# Swaps in a minibinder against a nerve growth factor-related protein

The target is a nerve growth factor-related domain-containing protein from Clupeocephala, possibly just one domain of it.

Target sequence: SISNWVLNKTNATDMAGREVTVLDHVTINNIKMKQFFFETTCHDDPSGNSRCLGIDARKWSSHCKNAHIFVRALTSFESNVAWRFIRINAECVCAISRHSWKT

Starting binder sequence: NEVELIAEILGLEPVDAAQILQIFSSKSIQELFKELAKERREGKKAGKSAIEVIELLIKKLEKYKDSEDGRINRYMLKTLKFMLKKLQ

Predicted starting complex, target first:
Amino acid sequence: SISNWVLNKTNATDMAGREVTVLDHVTINNIKMKQFFFETTCHDDPSGNSRCLGIDARKWSSHCKNAHIFVRALTSFESNVAWRFIRINAECVCAISRHSWKT
Amino acid sequence: NEVELIAEILGLEPVDAAQILQIFSSKSIQELFKELAKERREGKKAGKSAIEVIELLIKKLEKYKDSEDGRINRYMLKTLKFMLKKLQ
């Protein structure tokens, strides 16, 4: 996985599934500060293969996928500025299924 | 206001507290901050350093990493450890 501070996020999805605009700065007590977020995403394989390492591919179908959390951010939706919870990639997890099995 | 609570607890300027608020969004963390505020009101010296407060938060959050909000707590731990590394 790769973790980075993201300083230039402009669009995000809130808890209601709406696309909101993330404001570049917030002003608190007359102090202007830049919004930033700590994101962790799955590391892309140069071959484009997202299968999990260490999984027996003969038995299992696997892929890495981003798992999210919601964090508070100052946002705009339809010209309404408010603090809203937005979806942030927080972990890379391994999704596994057994292709030959039926439940 | 949560920004002011965090700033008071951590001895930080409001801008730094707002950045931390973006990371702390769960009720488990809010309860942790209330506990820290109580400890501060009980006559501790004013203003622990940012490093000391971050270390204390890491220590307390380790207790909750497997809780109901586990992913959020693990994210917060990772973020705090990254911040601590940058400050050193």

None of these binders has been made or tested, so every structure and binding effect is a prediction.

## Y to H at position 75

What does Y to H at position 75, in the binder's fifth helix, do to binding?

Result: Predicted binding is about the same. Like Y75, H75 hydrogen-bonds to the backbone of target F38 and rests against target F38, I69 and A90, although binder K78 loses contact with F38. A smaller polar ring seems able to do the same job. The starting design remains the parent sequence.

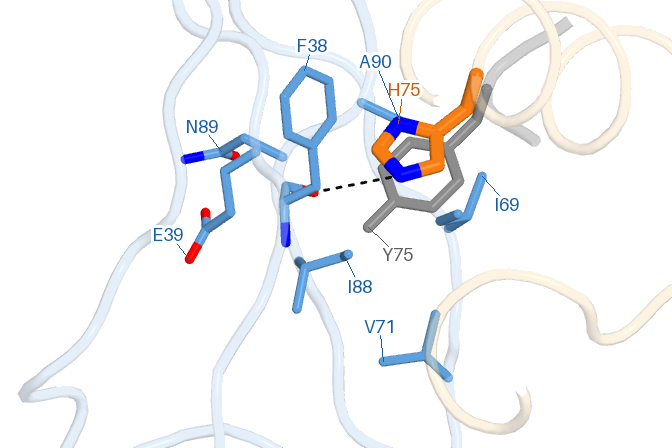
Y to H at position 75 near target F38, I69 and A90, with the old side chain gray, the new one orange and target residues blue. Here and below, any dashes link polar atoms that lie close in one sampled model; the description keeps to bonds found in a majority of the models.

## Q to N at position 19, Y to H at position 75

What if Q to N at position 19, in helix 2, accompanies Y to H at position 75?

Result: The pair is expected to make little difference. The shorter N19 still reaches target F36, H75 preserves the contacts of Y75, and binder K78 again leaves target F38. Neither swap is kept.

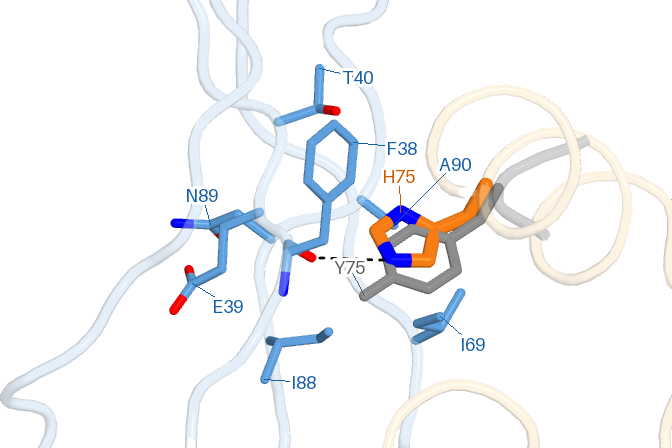
Y to H at position 75 in the two-swap variant, with target F38, T40, I69 and A90.

## V to L at position 15

How does V to L at position 15, in helix 2, fare?

Result: No real change in binding is predicted. V15 only grazes target M33, while the longer L15 settles against it. Binder T79 loses contact with target F38, perhaps offsetting that gain. The parent sequence stands.

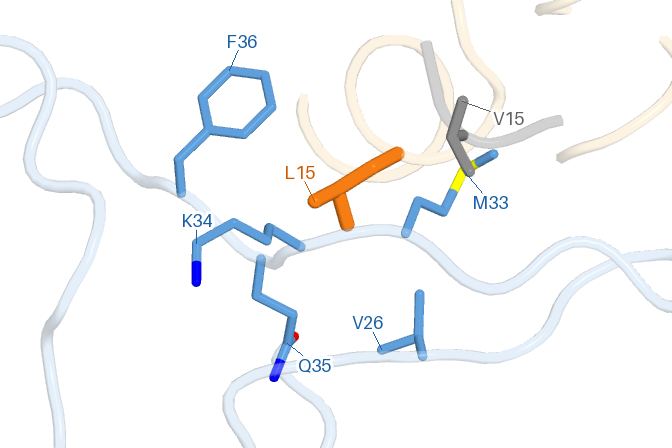
V to L at position 15 near target M33 and F36, with the old binder laid onto the new pose.

## R to Y at position 71

Does R to Y at position 71, in helix 5, help or hurt?

Result: This swap is expected to hurt and is dropped. R71 lies along target A67, I69 and E91 and forms a salt bridge with E91. The variant cannot be placed reliably on the target, so its contacts are unknown, but losing the positive charge is a plausible cause.

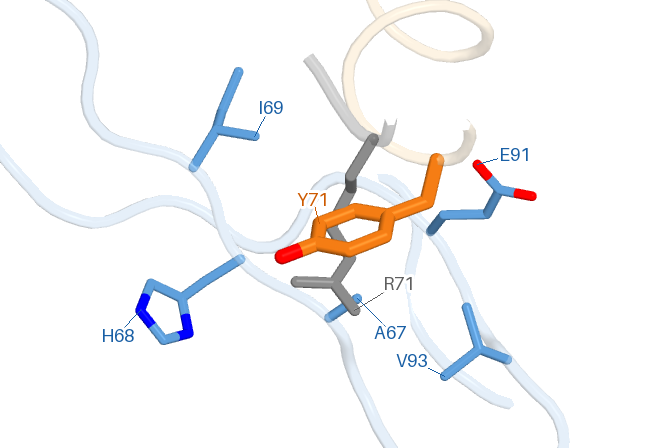
R to Y at position 71, with target A67, I69 and E91.

## Y to F at position 75

What follows from Y to F at position 75?

Result: The swap is predicted to diminish binding, and the parent sequence stays. The variant's placement is uncertain. F retains the ring but lacks the hydroxyl, which suggests that the hydrogen bond to the backbone of target F38, available to both Y and H, matters.

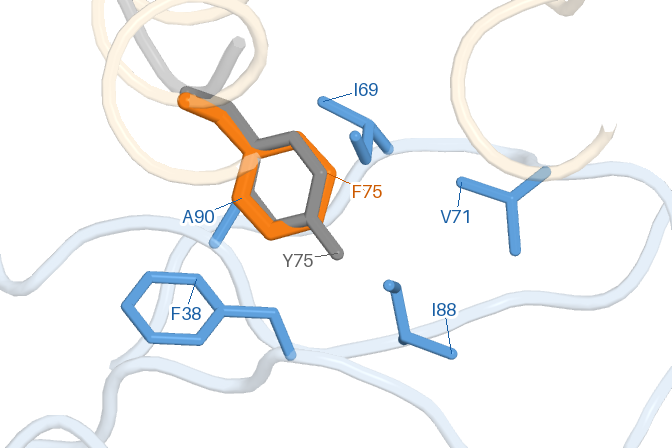
Y to F at position 75, with target F38, I69 and A90.

## R to S at position 74

How does binding respond to R to S at position 74, in helix 5?

Result: Weaker binding is predicted, so the swap is discarded. R74 forms another salt bridge with target E91. No dependable pose emerges for the variant, but a short, neutral S could not supply that charge pairing.

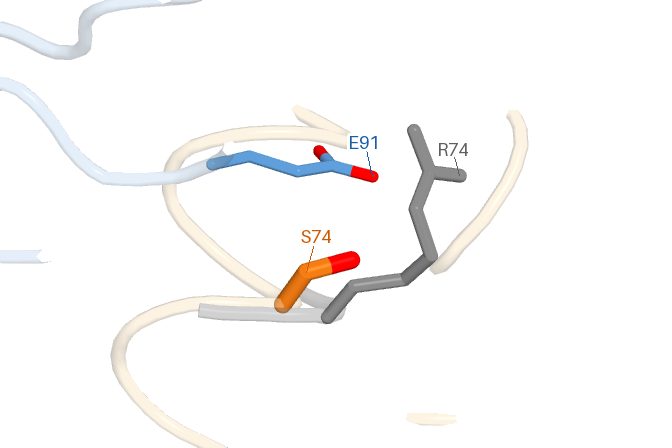
R to S at position 74, with target E91.

## Y to R at position 75

What is the effect of Y to R at position 75?

Result: It is expected to hurt and is not adopted. The variant's binding arrangement is unresolved. R can donate hydrogen bonds, but its flexible, charged side chain probably suits the nonpolar patch of target F38, I69 and A90 less well than the Y ring does.

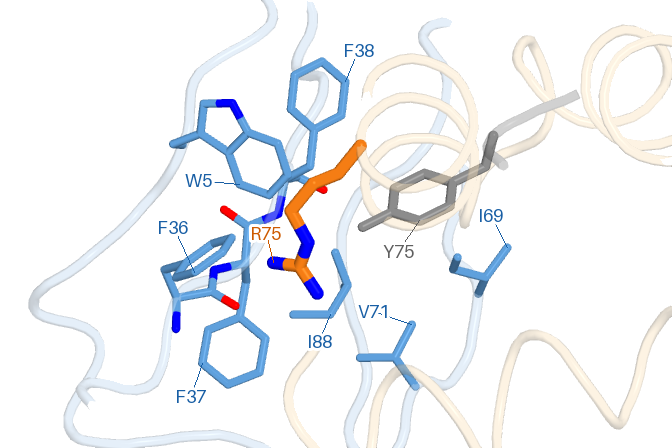
Y to R at position 75 near target F38, I69 and V71, with the variant laid onto the earlier design's pose.

## A to L at position 18

What happens with A to L at position 18, in helix 2?

Result: The swap is predicted to boost binding, and this variant becomes the parent sequence. A18 touches only target M33, whereas L18 also reaches V26 and W83, probably filling a hydrophobic space.

Other contacts shift too. Binder Q22 gains contact and a backbone-to-backbone hydrogen bond with target R72, and binder R71 reaches target A90. Binder T79 leaves target W5 and F38, and binder F82 leaves F38.

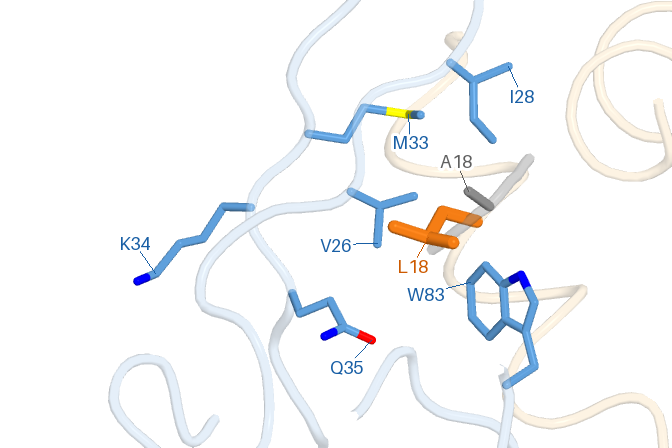
A to L at position 18, with target V26, M33 and W83.

## L to R at position 21

How does L to R at position 21, in helix 2, compare with the parent sequence?

Result: Binding is expected to stay roughly level. L21 leans on target R72. R21 keeps that contact, adds a hydrogen bond to R72 through its own backbone and reaches target W83. It also brings a positive charge close to R72, and the repulsion may cancel those gains. L21 stays.

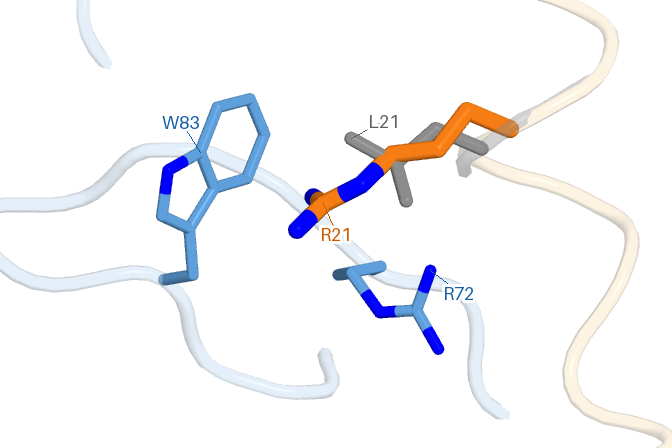
L to R at position 21, with target R72 and W83.

## P to V at position 14

What does P to V at position 14, in helix 2, do?

Result: Predicted binding diminishes, and P14 is retained. Its ring sits against target I31 and M33, while the variant has no trustworthy pose. Since V is also nonpolar, the loss may reflect the shape of P or its restraint on the backbone.

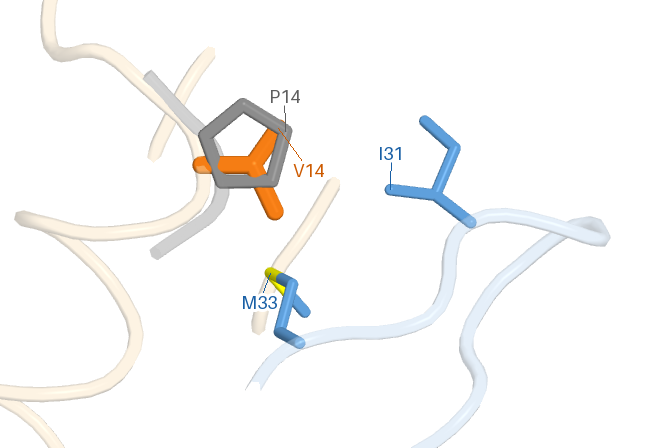
P to V at position 14, with target I31 and M33.

## F to M at position 24

How does F to M at position 24, in a binder loop, affect binding?

Result: A large boost is predicted, making this variant the new parent sequence. F24 merely brushes target R72, and M24 makes no consistent target contact. Elsewhere, binder R71 gains a hydrogen bond to the backbone of target H68, and binder V3 loses contact with target I28. These changes do not explain so large a gain, though a flexible side chain might let the binder settle differently.

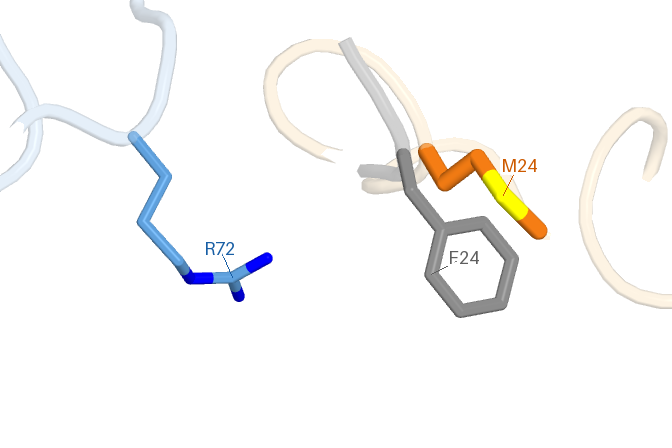
F to M at position 24, with target R72.

## L to V at position 21, Y to W at position 75

What comes of combining L to V at position 21 with Y to W at position 75?

Result: Together they are expected to hurt badly, and both are dropped. V21, like L21 in this parent sequence, only skims target R72. W75 keeps the hydrogen bond to the backbone of target F38 and contacts with I69 and A90, but trades nonpolar contact with F38 for V71 and I88.

Binder Q22 loses its contact and hydrogen bonds with target R72. Binder E2 gains a salt bridge to R72, and binder V3 and E4 meet target I28. The bulky W may shift the binder, but neither swap can be blamed alone.

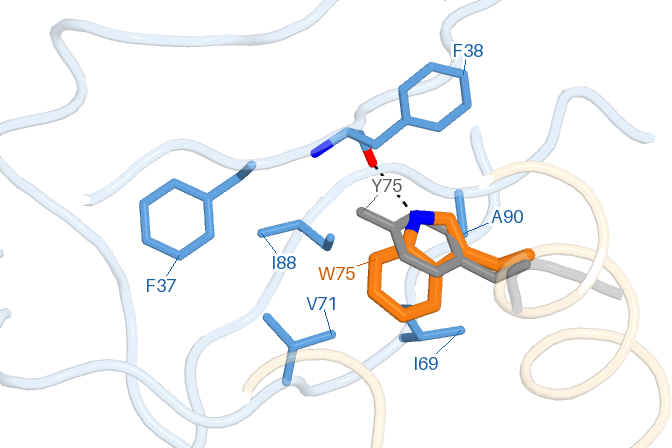
Y to W at position 75, with target F38, I69, V71, I88 and A90.

## Q to N at position 19

What does Q to N at position 19 do by itself in the current parent sequence?

Result: It is predicted to diminish binding sharply and is rejected. Q19 now touches target W5 and F36 and hydrogen-bonds to the F36 backbone, while N19, one carbon shorter, scarcely reaches F36. Binder R71 also loses its bond to target H68, although binder Y75 gains contact with target I88. The same swap was tolerated earlier alongside H75, possibly because Q19 then had fewer interactions to lose.

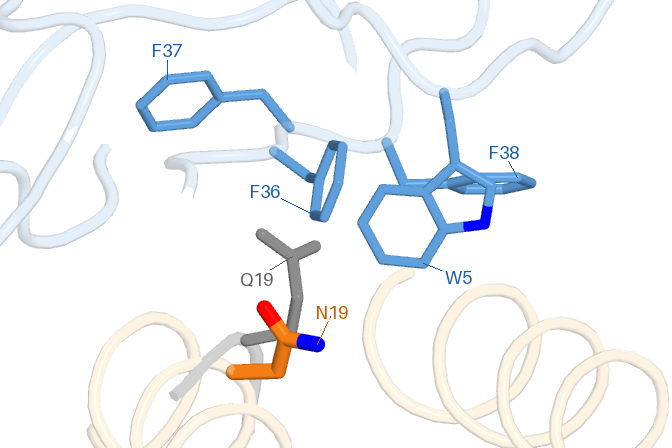
Q to N at position 19, with target W5 and F36.

## R to H at position 74

How does the binder fare with R to H at position 74?

Result: This swap is expected to hurt greatly, so R74 stays. The variant cannot be positioned with confidence. H is shorter than R and mostly uncharged at neutral pH, so, as with S, losing the salt bridge to target E91 is the likely cause.

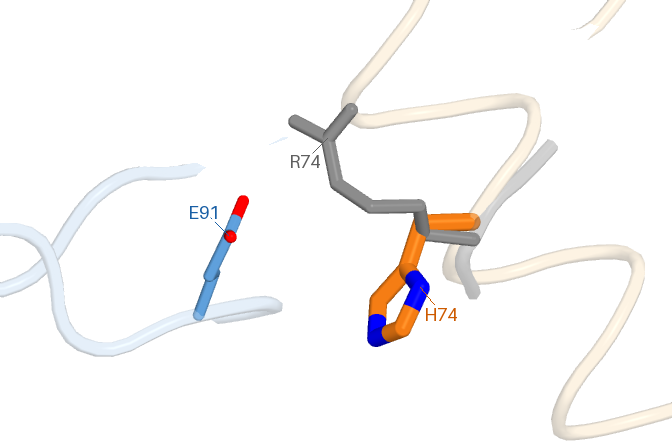
R to H at position 74, with target E91.

## D to M at position 16, Q to V at position 19

What happens when D to M at position 16 joins Q to V at position 19, both in helix 2?

Result: The pair is predicted to diminish binding and is not kept. D16 has no stable target contact, whereas M16 lies against target F36, and binder Y75 gains target I88. V19 still touches target W5 but loses both the contact and the backbone hydrogen bond with F36. That lost bond may outweigh the new nonpolar contacts, though the swaps are not tried separately.

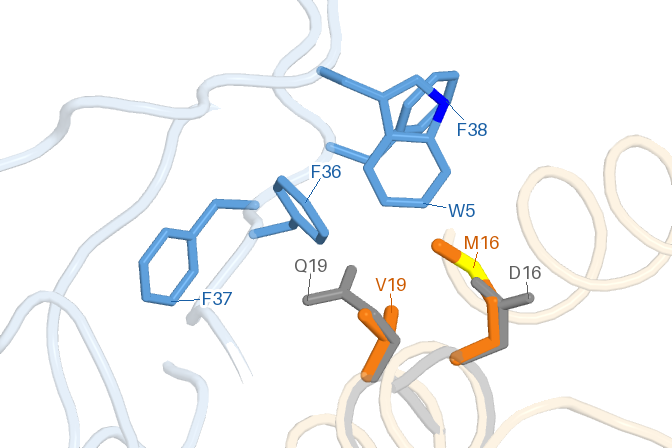
Q to V at position 19 and D to M at position 16, with target W5 and F36.

## Y to H at position 75, T to V at position 79

What is the effect of Y to H at position 75 together with T to V at position 79, both in helix 5?

Result: The combination is expected to help, and both swaps are carried forward. H75 retains the hydrogen bond and nonpolar contacts of Y75. T79 has no lasting target contact in the parent sequence, but V79, with a methyl replacing the hydroxyl, nestles against target F38. Binder Q22 also gains contact with target F37, and the backbone of binder M24 hydrogen-bonds to target R72.

A nonpolar side chain plausibly suits the F38 ring. However, H75 is tried alone only in the starting design and V79 never is, so the credit belongs to the pair.

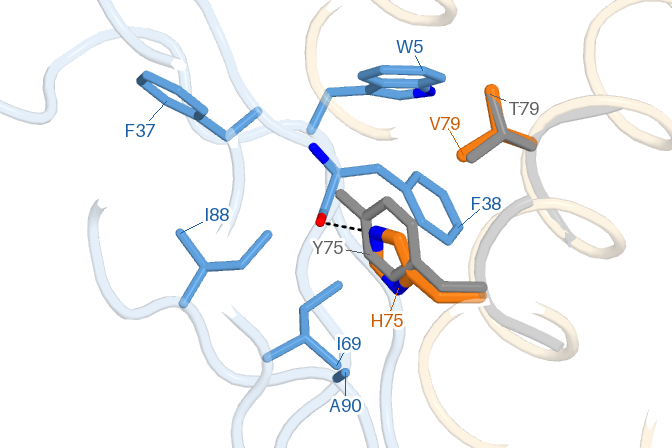
Y to H at position 75 and T to V at position 79, with target F38, I69 and A90.

## The final design

The best design overall carries A to L at position 18, F to M at position 24, Y to H at position 75 and T to V at position 79. It is predicted to bind far better than the starting design, with a confidently modelled interface.

Final binder sequence: NEVELIAEILGLEPVDALQILQIMSSKSIQELFKELAKERREGKKAGKSAIEVIELLIKKLEKYKDSEDGRINRHMLKVLKFMLKKLQ

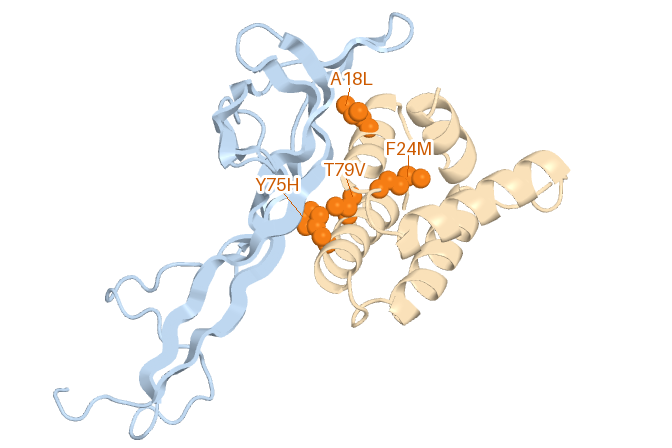
The whole final complex, with the target pale blue, the binder pale orange and side chains that differ from the start as orange spheres.

## What this target wants from a binder

In helix 5, the predictions favor long, positive side chains at binder positions 71 and 74, both paired with target E91. Position 75 suits a modestly sized polar ring, Y or H, that covers target F38, I69 and A90 while hydrogen-bonding to the F38 backbone. Nonpolar V79 is favored in combination with H75.

In helix 2, they favor P14 against target I31 and M33, a larger hydrophobic residue such as L18 against target V26 and M33, and Q19 with enough reach to bond to the target F36 backbone. Binder Q22 holds target R72, though it is never varied. In the following loop, M24 is strongly preferred to F, for unclear reasons.

The predictions argue against removing the charge at 71 or 74, placing F or R at 75, pairing W75 with V21, swapping P14 for V, or shortening Q19 once it bonds to target F36. Extra contacts alone, as with L15 or R21, bring no clear predicted gain.